# Recognition of a YgiT-type zinc finger protein by an antibody Fv

The starting design is an antibody Fv set against a YgiT-type zinc finger protein from a Spirochaetales bacterium. All structures and changes in binding described here are predictions, not measurements.

Target sequence: MMEEILCPHCQVVKTMTLIRQTEIFEEGGKSITYEIEFFRCPDCHEEWEEEAQLDRNLKAAREAYDRL

Starting design: VH: EVQLVQSGPEVKKPGASIKVSCRASGYPFEASFLTWVRQAPGQGLEWMGWIFPLFGITNSAQKFQGRVTMTTDTSTSTAYMEVRSLRSDDTAVYYCARPSAPFRVNPALKYWGQGTLVTVSS VL: DIVMTQSPLSLPVTLGQPASISCRSSRGLEDGDGNYKLNWFQQRPGQSPRRLIHNASYRSSGVPDRFSGSGSRTDFTLKISRVEAEDVGVYYCMQNLQSPQTFGQGTKVEIK

Backbone model:
Amino acid sequence: MMEEILCPHCQVVKTMTLIRQTEIFEEGGKSITYEIEFFRCPDCHEEWEEEAQLDRNLKAAREAYDRL
Amino acid sequence: EVQLVQSGPEVKKPGASIKVSCRASGYPFEASFLTWVRQAPGQGLEWMGWIFPLFGITNSAQKFQGRVTMTTDTSTSTAYMEVRSLRSDDTAVYYCARPSAPFRVNPALKYWGQGTLVTVSS
Amino acid sequence: DIVMTQSPLSLPVTLGQPASISCRSSRGLEDGDGNYKLNWFQQRPGQSPRRLIHNASYRSSGVPDRFSGSGSRTDFTLKISRVEAEDVGVYYCMQNLQSPQTFGQGTKVEIK
Repeated sequence: MMEEILCPHCQVVKTMTLIRQTEIFEEGGKSITYEIEFFRCPDCHEEWEEEAQLDRNLKAAREAYDRL
Repeated sequence: EVQLVQSGPEVKKPGASIKVSCRASGYPFEASFLTWVRQAPGQGLEWMGWIFPLFGITNSAQKFQGRVTMTTDTSTSTAYMEVRSLRSDDTAVYYCARPSAPFRVNPALKYWGQGTLVTVSS
Repeated sequence: DIVMTQSPLSLPVTLGQPASISCRSSRGLEDGDGNYKLNWFQQRPGQSPRRLIHNASYRSSGVPDRFSGSGSRTDFTLKISRVEAEDVGVYYCMQNLQSPQTFGQGTKVEIK
């Protein structure tokens, strides 16, 4: 059951859109691909990560970099 | 909340270099892209590049490649942007900016520093 | 690089009247999710830029509802329904579809 949470940007309390996607960035000869999770507010379309999401995304990014 | 506080204004002679600092707070610094934008007096905004502090990876506009170095110090949550071989047309206000979501590329520049005026004159 | 072209570059307005600023990109700004990666910034005299609109039409928190964004593909508009004195400044569009991210030339809004 998905709970309603506060949008930290527009202050609406709703069930937020949960986005899971692959981020890719390249610079010079490096290409880093990692899976991230974040919320998007259905009203203001701002995106953010809750603390646990940020921790998981950081870990995913570090693991992706380490595989280069 | 998120704050970006930049170093104070500077006056430089042509041929010198300048290093502008941007101290971040209210957010895990190493996990966020940080973008540099400049604005010459009376002119529009010009994207310079970004750095991803976690890995020290940068992307910069072609006109600045070879003259601009972007670095970070994660122990002080501070980003630095250095312009070498300054010319009078480098006179500008230099801004740092960052997105609302730290791991997203091509950021929408939600949070901005107060700007640093760099004047290059003889 | 994606070229962003604003018009007009100078926009004198009367207080209480509407204002409209156009921005055109050299290519479509739709990402894979159908979002138009177009932002509008306001820069008041002596201040840092402030984001007003992202994804073409979504107002940032704290931005008055007299500001609205619209458009699709390559043609975008920022509207101020009723100009107030604090709206004086320069307005920029910016694409964040790709690097280098690029800005329009700016539109200077003044009270006449």

The prefixes H: and L: mark the binder's heavy and light chains, each numbered sequentially. Unprefixed residues belong to the target.

CDR-H2 lays hydrophobic side chains against strand residue Phe25 and helical Leu58, Ala61 and Tyr65. CDR-H3 reaches between helix and strands with H:Phe103 and meets acidic residues with H:Arg104 and H:Lys110. The light chain rests on Cys44, His45 and Glu46. This design is the first lead, and each variant is built on and compared with the current lead.

## 1. H:p.Ala101His + H:p.Arg104Leu + L:p.Tyr58Ser

In CDR-H3, H:Ala101 touches Glu47, while H:Arg104 rests on Phe38 and forms salt bridges with Glu23 and Glu47. In CDR-L2, L:Tyr58 lies against Cys44 and His45. Upon these swaps, the complex is predicted to form about as readily.

The histidine adds contact with Phe38 and a hydrogen bond to Glu49, the leucine meets Ile36, and the serine disengages. The gains may offset the losses.

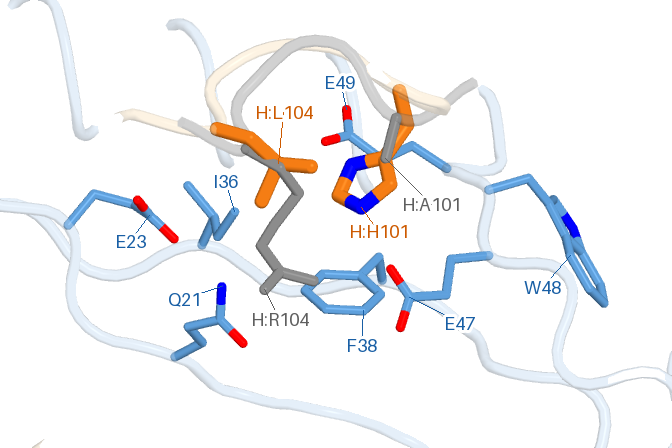
H:p.Arg104Leu and H:p.Ala101His near Ile36, Phe38, Glu47 and Glu49, with old side chains gray, new ones orange and target residues blue. The close-ups each come from a single predicted structure, whose polar contacts are dashed; the discussion ignores those that don't recur across predictions.

## 2. H:p.Phe52Arg + H:p.Ser100Gly + L:p.Tyr58Ile

H:Phe52 of CDR-H2 contacts Phe25, H:Ser100 hydrogen-bonds to Glu46 and the Glu47 backbone, and L:Tyr58 covers Cys44 and His45. Introduced into the current lead, the swaps produce a predicted loss in binding.

Arginine and isoleucine keep the old partners, and the arginine also bonds to Tyr34. Glycine, lacking a hydroxyl, loses the serine's bonds, and L:His54 releases the target backbone. Either loss could contribute.

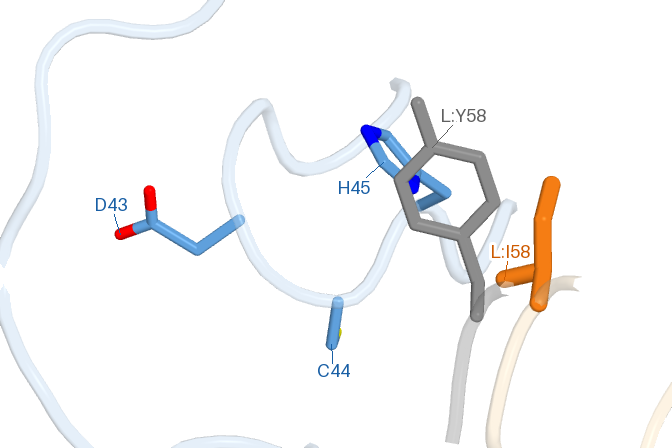
L:p.Tyr58Ile beside Asp43, Cys44 and His45.

## 3. L:p.Asp33Pro + L:p.Tyr58Thr + L:p.Ser61Phe

L:Asp33 of CDR-L1 grazes Gln21 and Arg40, L:Tyr58 sits on Cys44 and His45, and L:Ser61 bonds to the His9 backbone. The swaps yield a binder expected to grip the target far less firmly.

Proline makes no lasting contact, threonine keeps only Cys44, and phenylalanine leans on His9 without the bond. L:His54 also loses its bond to His45, suggesting a weakened hold around that residue.

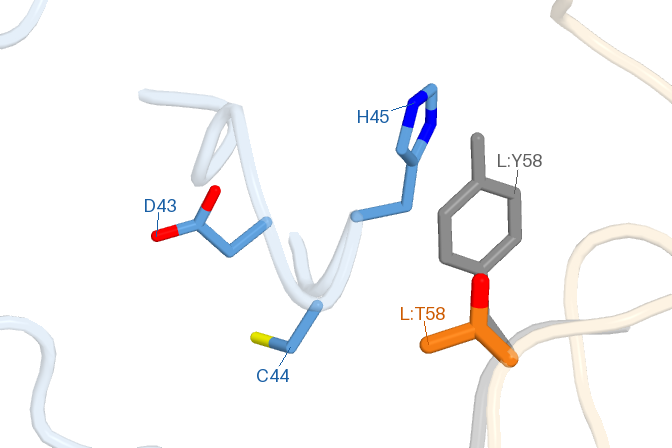
L:p.Tyr58Thr beside Asp43, Cys44 and His45.

## 4. H:p.Phe55Ala + H:p.Asn59Gln + H:p.Arg104Leu

H:Phe55 spans Phe25, Ile32, Ala61 and Tyr65, H:Asn59 has no settled partner, and H:Arg104 pairs with Glu23 and Glu47. This variant's modelled grip is looser than before.

Alanine reaches only Tyr65, glutamine stays free, and leucine touches Phe38 and Glu47 without salt bridges. Since variant 1 tolerates that leucine, the lost hydrophobic bulk at H:55 is the likelier cause.

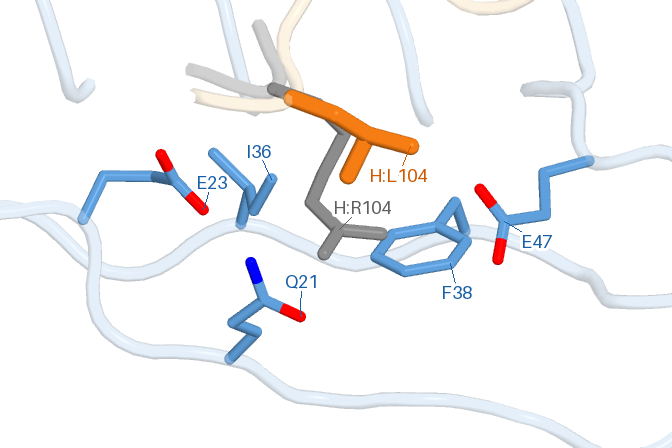
H:p.Arg104Leu among Glu23, Ile36, Phe38 and Glu47.

## 5. H:p.Glu30Ile + H:p.Phe55Leu + H:p.Ile57Ala + H:p.Phe103Leu

H:Glu30 of CDR-H1 pairs with Arg62. H:Phe55 spans strand and helix, H:Ile57 touches Phe25 and Glu27, and H:Phe103 nestles among Tyr34, Ile36, Leu54, Asn57, Leu58 and Ala61. Upon these swaps, the complex is predicted to form more readily, and the variant becomes the current lead.

H:Ile30 only skims Leu58. H:Leu55 meets Phe25, Arg62 and Tyr65, H:Ala57 meets Phe25 and Tyr65, and H:Leu103 keeps Asn57 and Leu58 while its backbone bonds to Glu49. H:Ala31, H:Trp50 and H:Phe52 gain contacts too. Smaller side chains may let the loops seat better, though no single swap can be credited.

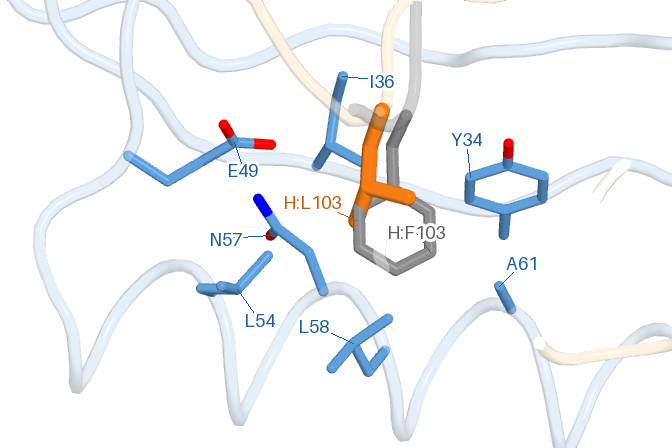
H:p.Phe103Leu among Tyr34, Ile36, Glu49, Asn57 and Leu58.

## 6. H:p.Leu55Ile + H:p.Gly56Asp + H:p.Pro102Ser + L:p.Asn55Ala

H:Leu55 contacts Phe25, Arg62 and Tyr65, H:Gly56 skims Glu27, H:Pro102 rests on Glu49, and L:Asn55 bonds to His45. Together the swaps produce essentially no net change in computed binding.

Isoleucine keeps Phe25 and Tyr65, aspartate finds no partner, and alanine still touches His45. The serine's hydrogen bonds to Glu49 may compensate for the bond lost in the light chain.

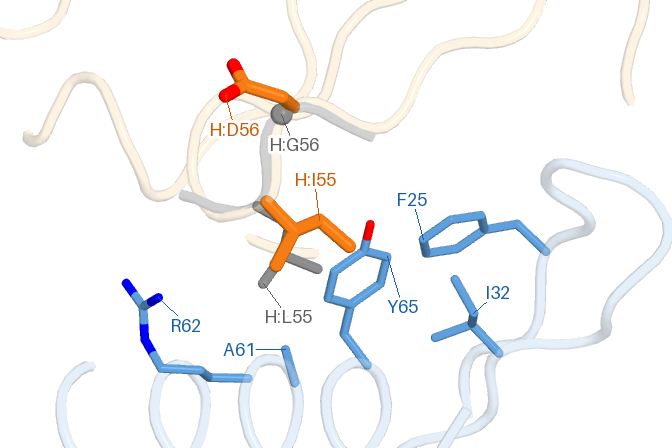
H:p.Leu55Ile and H:p.Gly56Asp near Phe25, Arg62 and Tyr65.

## 7. H:p.Ala101Val + H:p.Leu103Trp + H:p.Arg104Lys

H:Ala101 brushes Glu47 and Glu49, H:Leu103 lies on Asn57 and Leu58, and H:Arg104 engages Glu23, Glu47 and Phe38. The resulting binder is predicted to grip less firmly.

Valine rests on Glu47, and lysine keeps its salt bridge there but gives up Glu23 and Phe38. Tryptophan bonds to Glu49 and spreads over Glu23, Ile36 and Phe38, leaving Leu58. Broader strand contact may be a poor exchange for that hold on the helix.

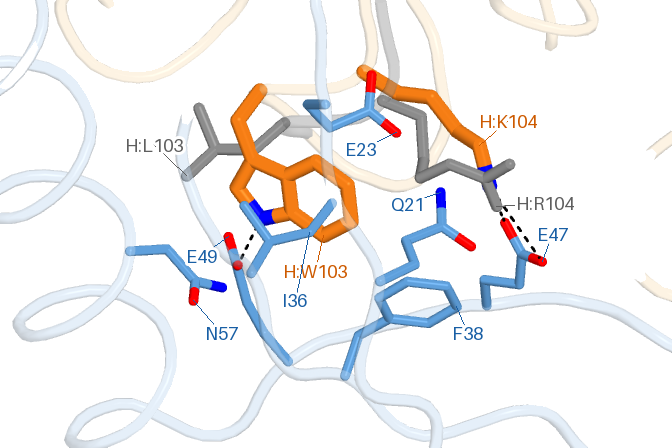
H:p.Leu103Trp and H:p.Arg104Lys near Glu23, Ile36, Phe38, Glu47 and Glu49.

## 8. H:p.Phe33Ile + H:p.Pro102Glu + H:p.Leu103Gly + L:p.Tyr58Met

H:Phe33 touches Phe25, H:Pro102 touches Glu49, and H:Leu103 holds Asn57 and Leu58. L:Tyr58 now covers Asp43, Cys44 and His45, bonding to the last. The variant's expected grip is looser than before.

Isoleucine loses Phe25, glycine offers only a backbone bond to Tyr34, and methionine shifts to Arg40 and His45. Glutamate gains a backbone bond to Glu49 but puts like charges together. Repulsion and lost packing are both plausible costs.

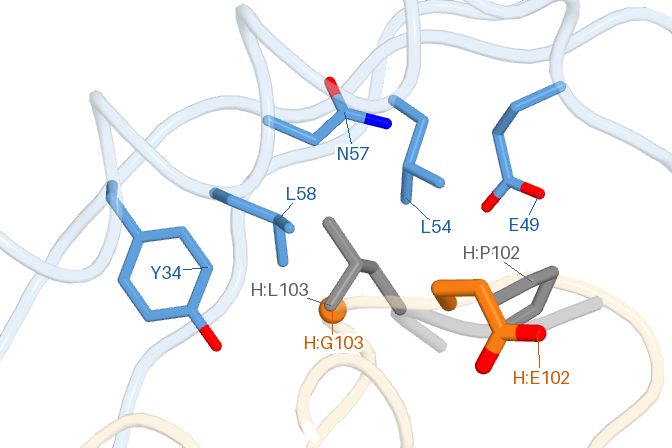
H:p.Leu103Gly and H:p.Pro102Glu near Tyr34, Glu49, Leu54 and Leu58.

## 9. H:p.Leu54Ile + L:p.Asp33Asn + L:p.Tyr58Thr

H:Leu54 contacts Leu58 and bonds through its backbone to Arg62. L:Asp33 forms a salt bridge with Arg40 in this lead, and L:Tyr58 covers Asp43 through His45. Upon these swaps, the complex is predicted to form far less readily.

Isoleucine keeps Leu58 without the bond, neutral asparagine forfeits the salt bridge, and threonine touches only His45. Weakening both chains at once probably accounts for the large drop.

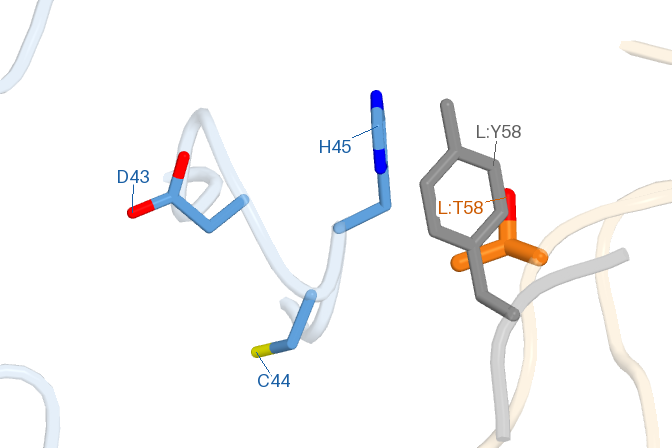
L:p.Tyr58Thr with Asp43, Cys44 and His45.

## 10. H:p.Phe33Leu + H:p.Pro102Glu + L:p.Tyr58Trp

H:Phe33 sits on Phe25, H:Pro102 on Glu49, and L:Tyr58 on Asp43 through His45. Introduced into the current lead, the swaps produce a loss in modelled binding.

Leucine disengages, and glutamate scarcely meets Glu49. Tryptophan lies on Arg40 and His45, while L:Asp33 loses its salt bridge. A larger ring apparently does not reproduce the tyrosine's fit.

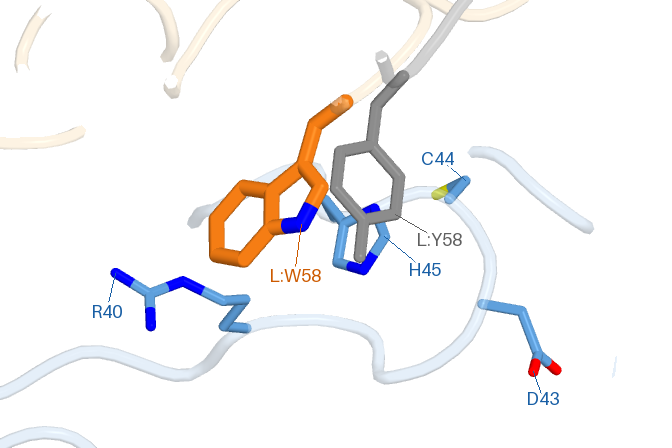
L:p.Tyr58Trp near Arg40, Asp43, Cys44 and His45.

## 11. H:p.Leu103Tyr + H:p.Lys110Arg + L:p.His54Trp

H:Leu103 contacts Asn57 and Leu58, and H:Lys110 links His9 and Glu46. Framework residue L:His54 bonds to the backbone of Cys44 and His45. The swaps yield a binder expected to grip less firmly.

Tyrosine keeps the helix contacts and gains bonds to Tyr34 and Leu54. Arginine retains Glu46 but not His9, and tryptophan lies on Arg40, His45 and Glu47 without the backbone bonds. The disrupted polar network seems the likelier cost.

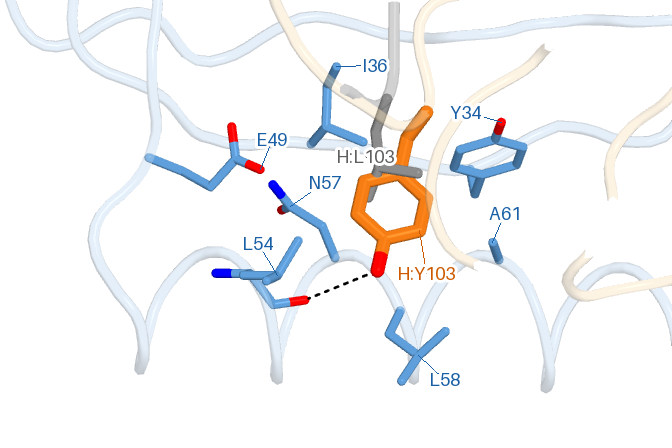
H:p.Leu103Tyr among Tyr34, Leu54, Asn57 and Leu58.

## 12. H:p.Ala101Gly + H:p.Pro102Arg + H:p.Arg104Pro + H:p.Val105Ile

H:Ala101 skims Glu47 and Glu49, H:Pro102 rests on Glu49, H:Arg104 pairs with Glu23 and Glu47, and H:Val105 touches Phe25 and bonds through its backbone to Glu23. The predicted grip is about as tight as before.

Glycine and proline make only glancing contact, and isoleucine keeps Phe25. The new arginine lies along Glu49 and Leu54, perhaps replacing the positive charge removed from this acidic surface.

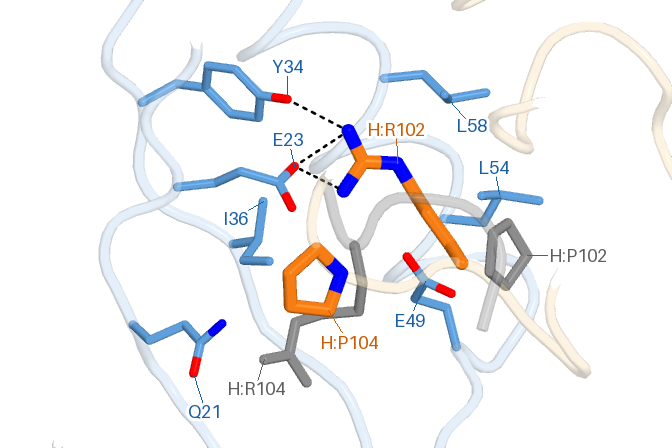
H:p.Pro102Arg and H:p.Arg104Pro near Glu23, Glu49 and Leu54.

## 13. H:p.Phe52Leu + H:p.Tyr111Phe + L:p.Tyr58Thr + L:p.Ser61Glu

H:Phe52 contacts Phe25 and Ala61, and L:Tyr58 covers Asp43 through His45. H:Tyr111 has no steady partner, and L:Ser61 grazes His9. Upon these swaps, the modelled complex forms far less readily.

Leucine disengages, while phenylalanine and glutamate add no firm contact. Threonine touches Cys44 and bonds to His45, but L:His54 loses its bond there. This threonine recurs in large predicted losses, which casts suspicion on it, although it is never tested alone.

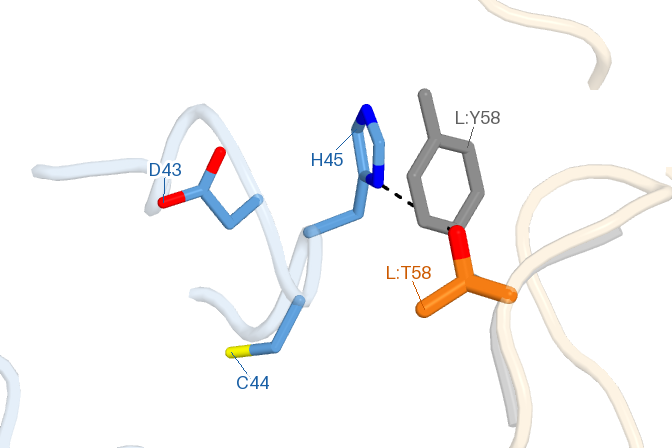
L:p.Tyr58Thr near Asp43, Cys44 and His45.

## 14. H:p.Pro28Gly + H:p.Phe52Leu + H:p.Asn59Leu + L:p.Ser61Ala

H:Pro28 skims Leu54, H:Phe52 contacts Phe25 and Ala61, H:Asn59 now bonds to the Glu26 backbone, and L:Ser61 brushes His9. The swaps produce essentially no net change in predicted binding.

None of the new residues makes firm contact, though H:Arg104 and H:Lys110 pack more extensively. The ring at H:52 seems dispensable here, pointing to the other swaps for the loss in variant 13.

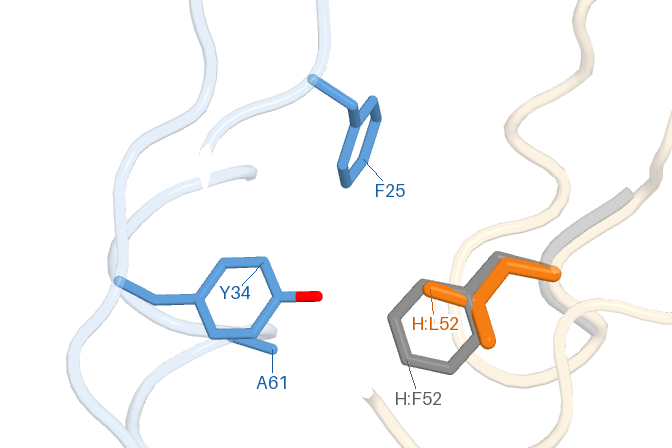
H:p.Phe52Leu near Phe25, Tyr34 and Ala61.

## 15. H:p.Leu55Trp + H:p.Ala57Val + L:p.Tyr58Asn

H:Leu55 and H:Ala57 share Phe25 and Tyr65, the leucine also touching Arg62, while L:Tyr58 covers Asp43 through His45. This binder is computed to grip far less firmly.

Tryptophan adds Tyr34 and Ala61 but leaves Arg62, and valine adds Glu27. H:Phe52 loses its contacts and H:Thr58 its backbone bond to Glu27, suggesting crowding in CDR-H2. Asparagine, keeping only His45, may add to the cost.

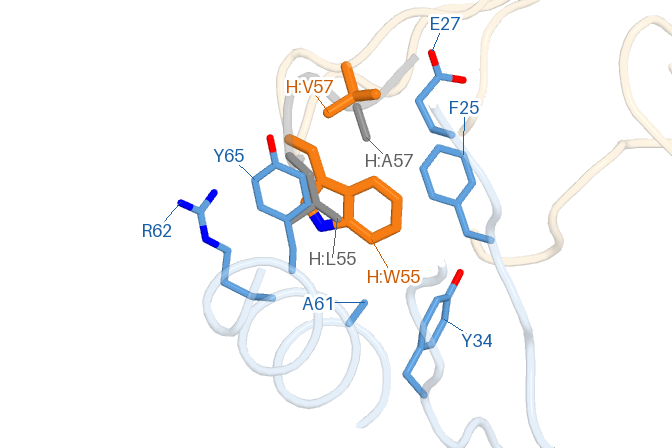
H:p.Leu55Trp and H:p.Ala57Val near Phe25, Glu27, Tyr34, Ala61 and Tyr65.

## 16. H:p.Leu54Phe + L:p.Asn35Asp + L:p.Ser99Leu

H:Leu54 touches Leu58 and bonds through its backbone to Arg62. L:Asn35 of CDR-L1 bonds to His45, and L:Ser99 of CDR-L3 has no steady partner. The variant's predicted grip is tighter than before, making it the current lead.

Phenylalanine preserves the old contacts and also lies against Arg62. Aspartate keeps His45 and adds a salt bridge to Arg40, despite nearby Glu47, while L:Leu99 remains unengaged. Wider helix coverage and the new charge pair plausibly outweigh some lost packing on Phe25, but their shares cannot be separated.

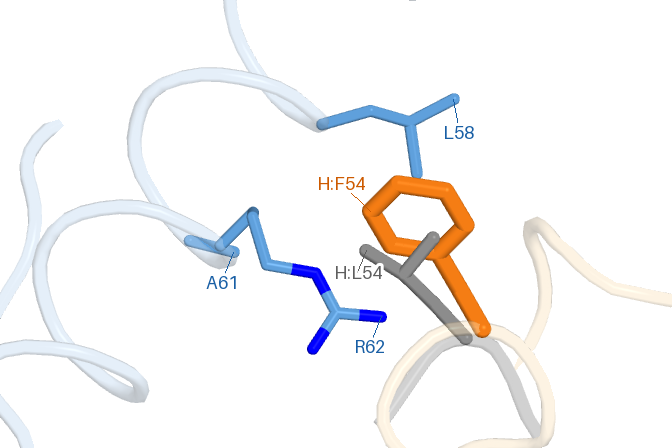
H:p.Leu54Phe beside Leu58, Ala61 and Arg62.

## 17. H:p.Phe33Glu + H:p.Thr58Tyr + H:p.Ser100Ala + H:p.Pro102Leu

H:Phe33 now only brushes Tyr34, the H:Thr58 backbone bonds to Glu27, H:Ser100 bonds to Glu46, and H:Pro102 rests on Glu49. Upon these swaps, the complex is predicted to form less readily.

Glutamate finds no partner, leucine moves to Leu54, and tyrosine and alanine lose the old hydrogen bonds. H:Phe54 also releases its backbone bond to Arg62. These polar losses probably contribute.

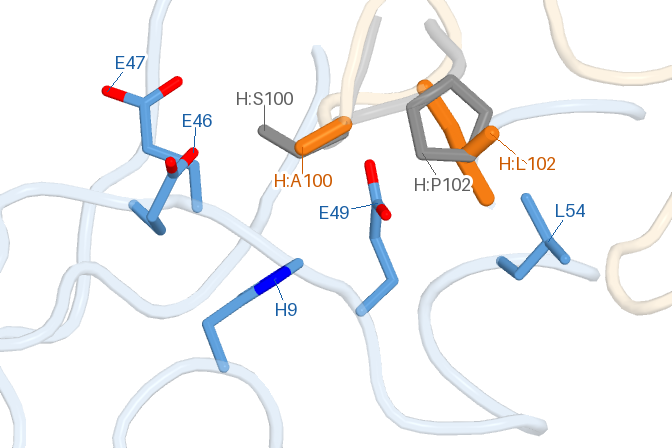
H:p.Pro102Leu and H:p.Ser100Ala near Glu46, Glu47, Glu49 and Leu54.

## What the target favors

The best design is variant 16, which carries forward the swaps of variant 5. It is predicted, with a confidently modelled interface, to bind better than the start.

Final design: VH: EVQLVQSGPEVKKPGASIKVSCRASGYPFIASFLTWVRQAPGQGLEWMGWIFPFLGATNSAQKFQGRVTMTTDTSTSTAYMEVRSLRSDDTAVYYCARPSAPLRVNPALKYWGQGTLVTVSS VL: DIVMTQSPLSLPVTLGQPASISCRSSRGLEDGDGDYKLNWFQQRPGQSPRRLIHNASYRSSGVPDRFSGSGSRTDFTLKISRVEAEDVGVYYCMQNLQLPQTFGQGTKVEIK

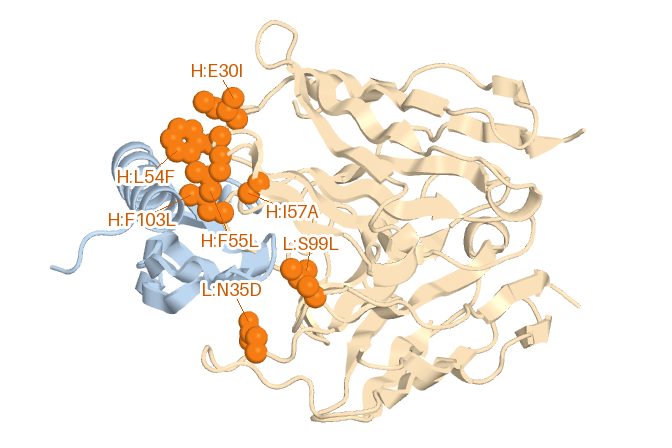
The final complex, with the target pale blue, the binder pale orange and side chains that differ from the start as orange spheres.

The predictions favor hydrophobic side chains of fitted size against the helix and Phe25: phenylalanine at H:54, leucine at H:55 and H:103, and alanine at H:57. The polar surface favors serine at H:100 and lysine at H:110 for Glu46, aspartates at L:33 and L:35 for Arg40, and histidine at L:54 and tyrosine at L:58 for Cys44 and His45. H:Arg104 suits Glu47, although some variants manage without it.

Every replacement of L:Tyr58 accompanies a predicted loss, except for serine in variant 1. The predictions also disfavor tryptophan at H:55 or H:103, glutamate at H:102 beside Glu49, and replacing H:Phe33 or H:Ser100. Because the swaps always come in groups, each of these preferences remains an inference.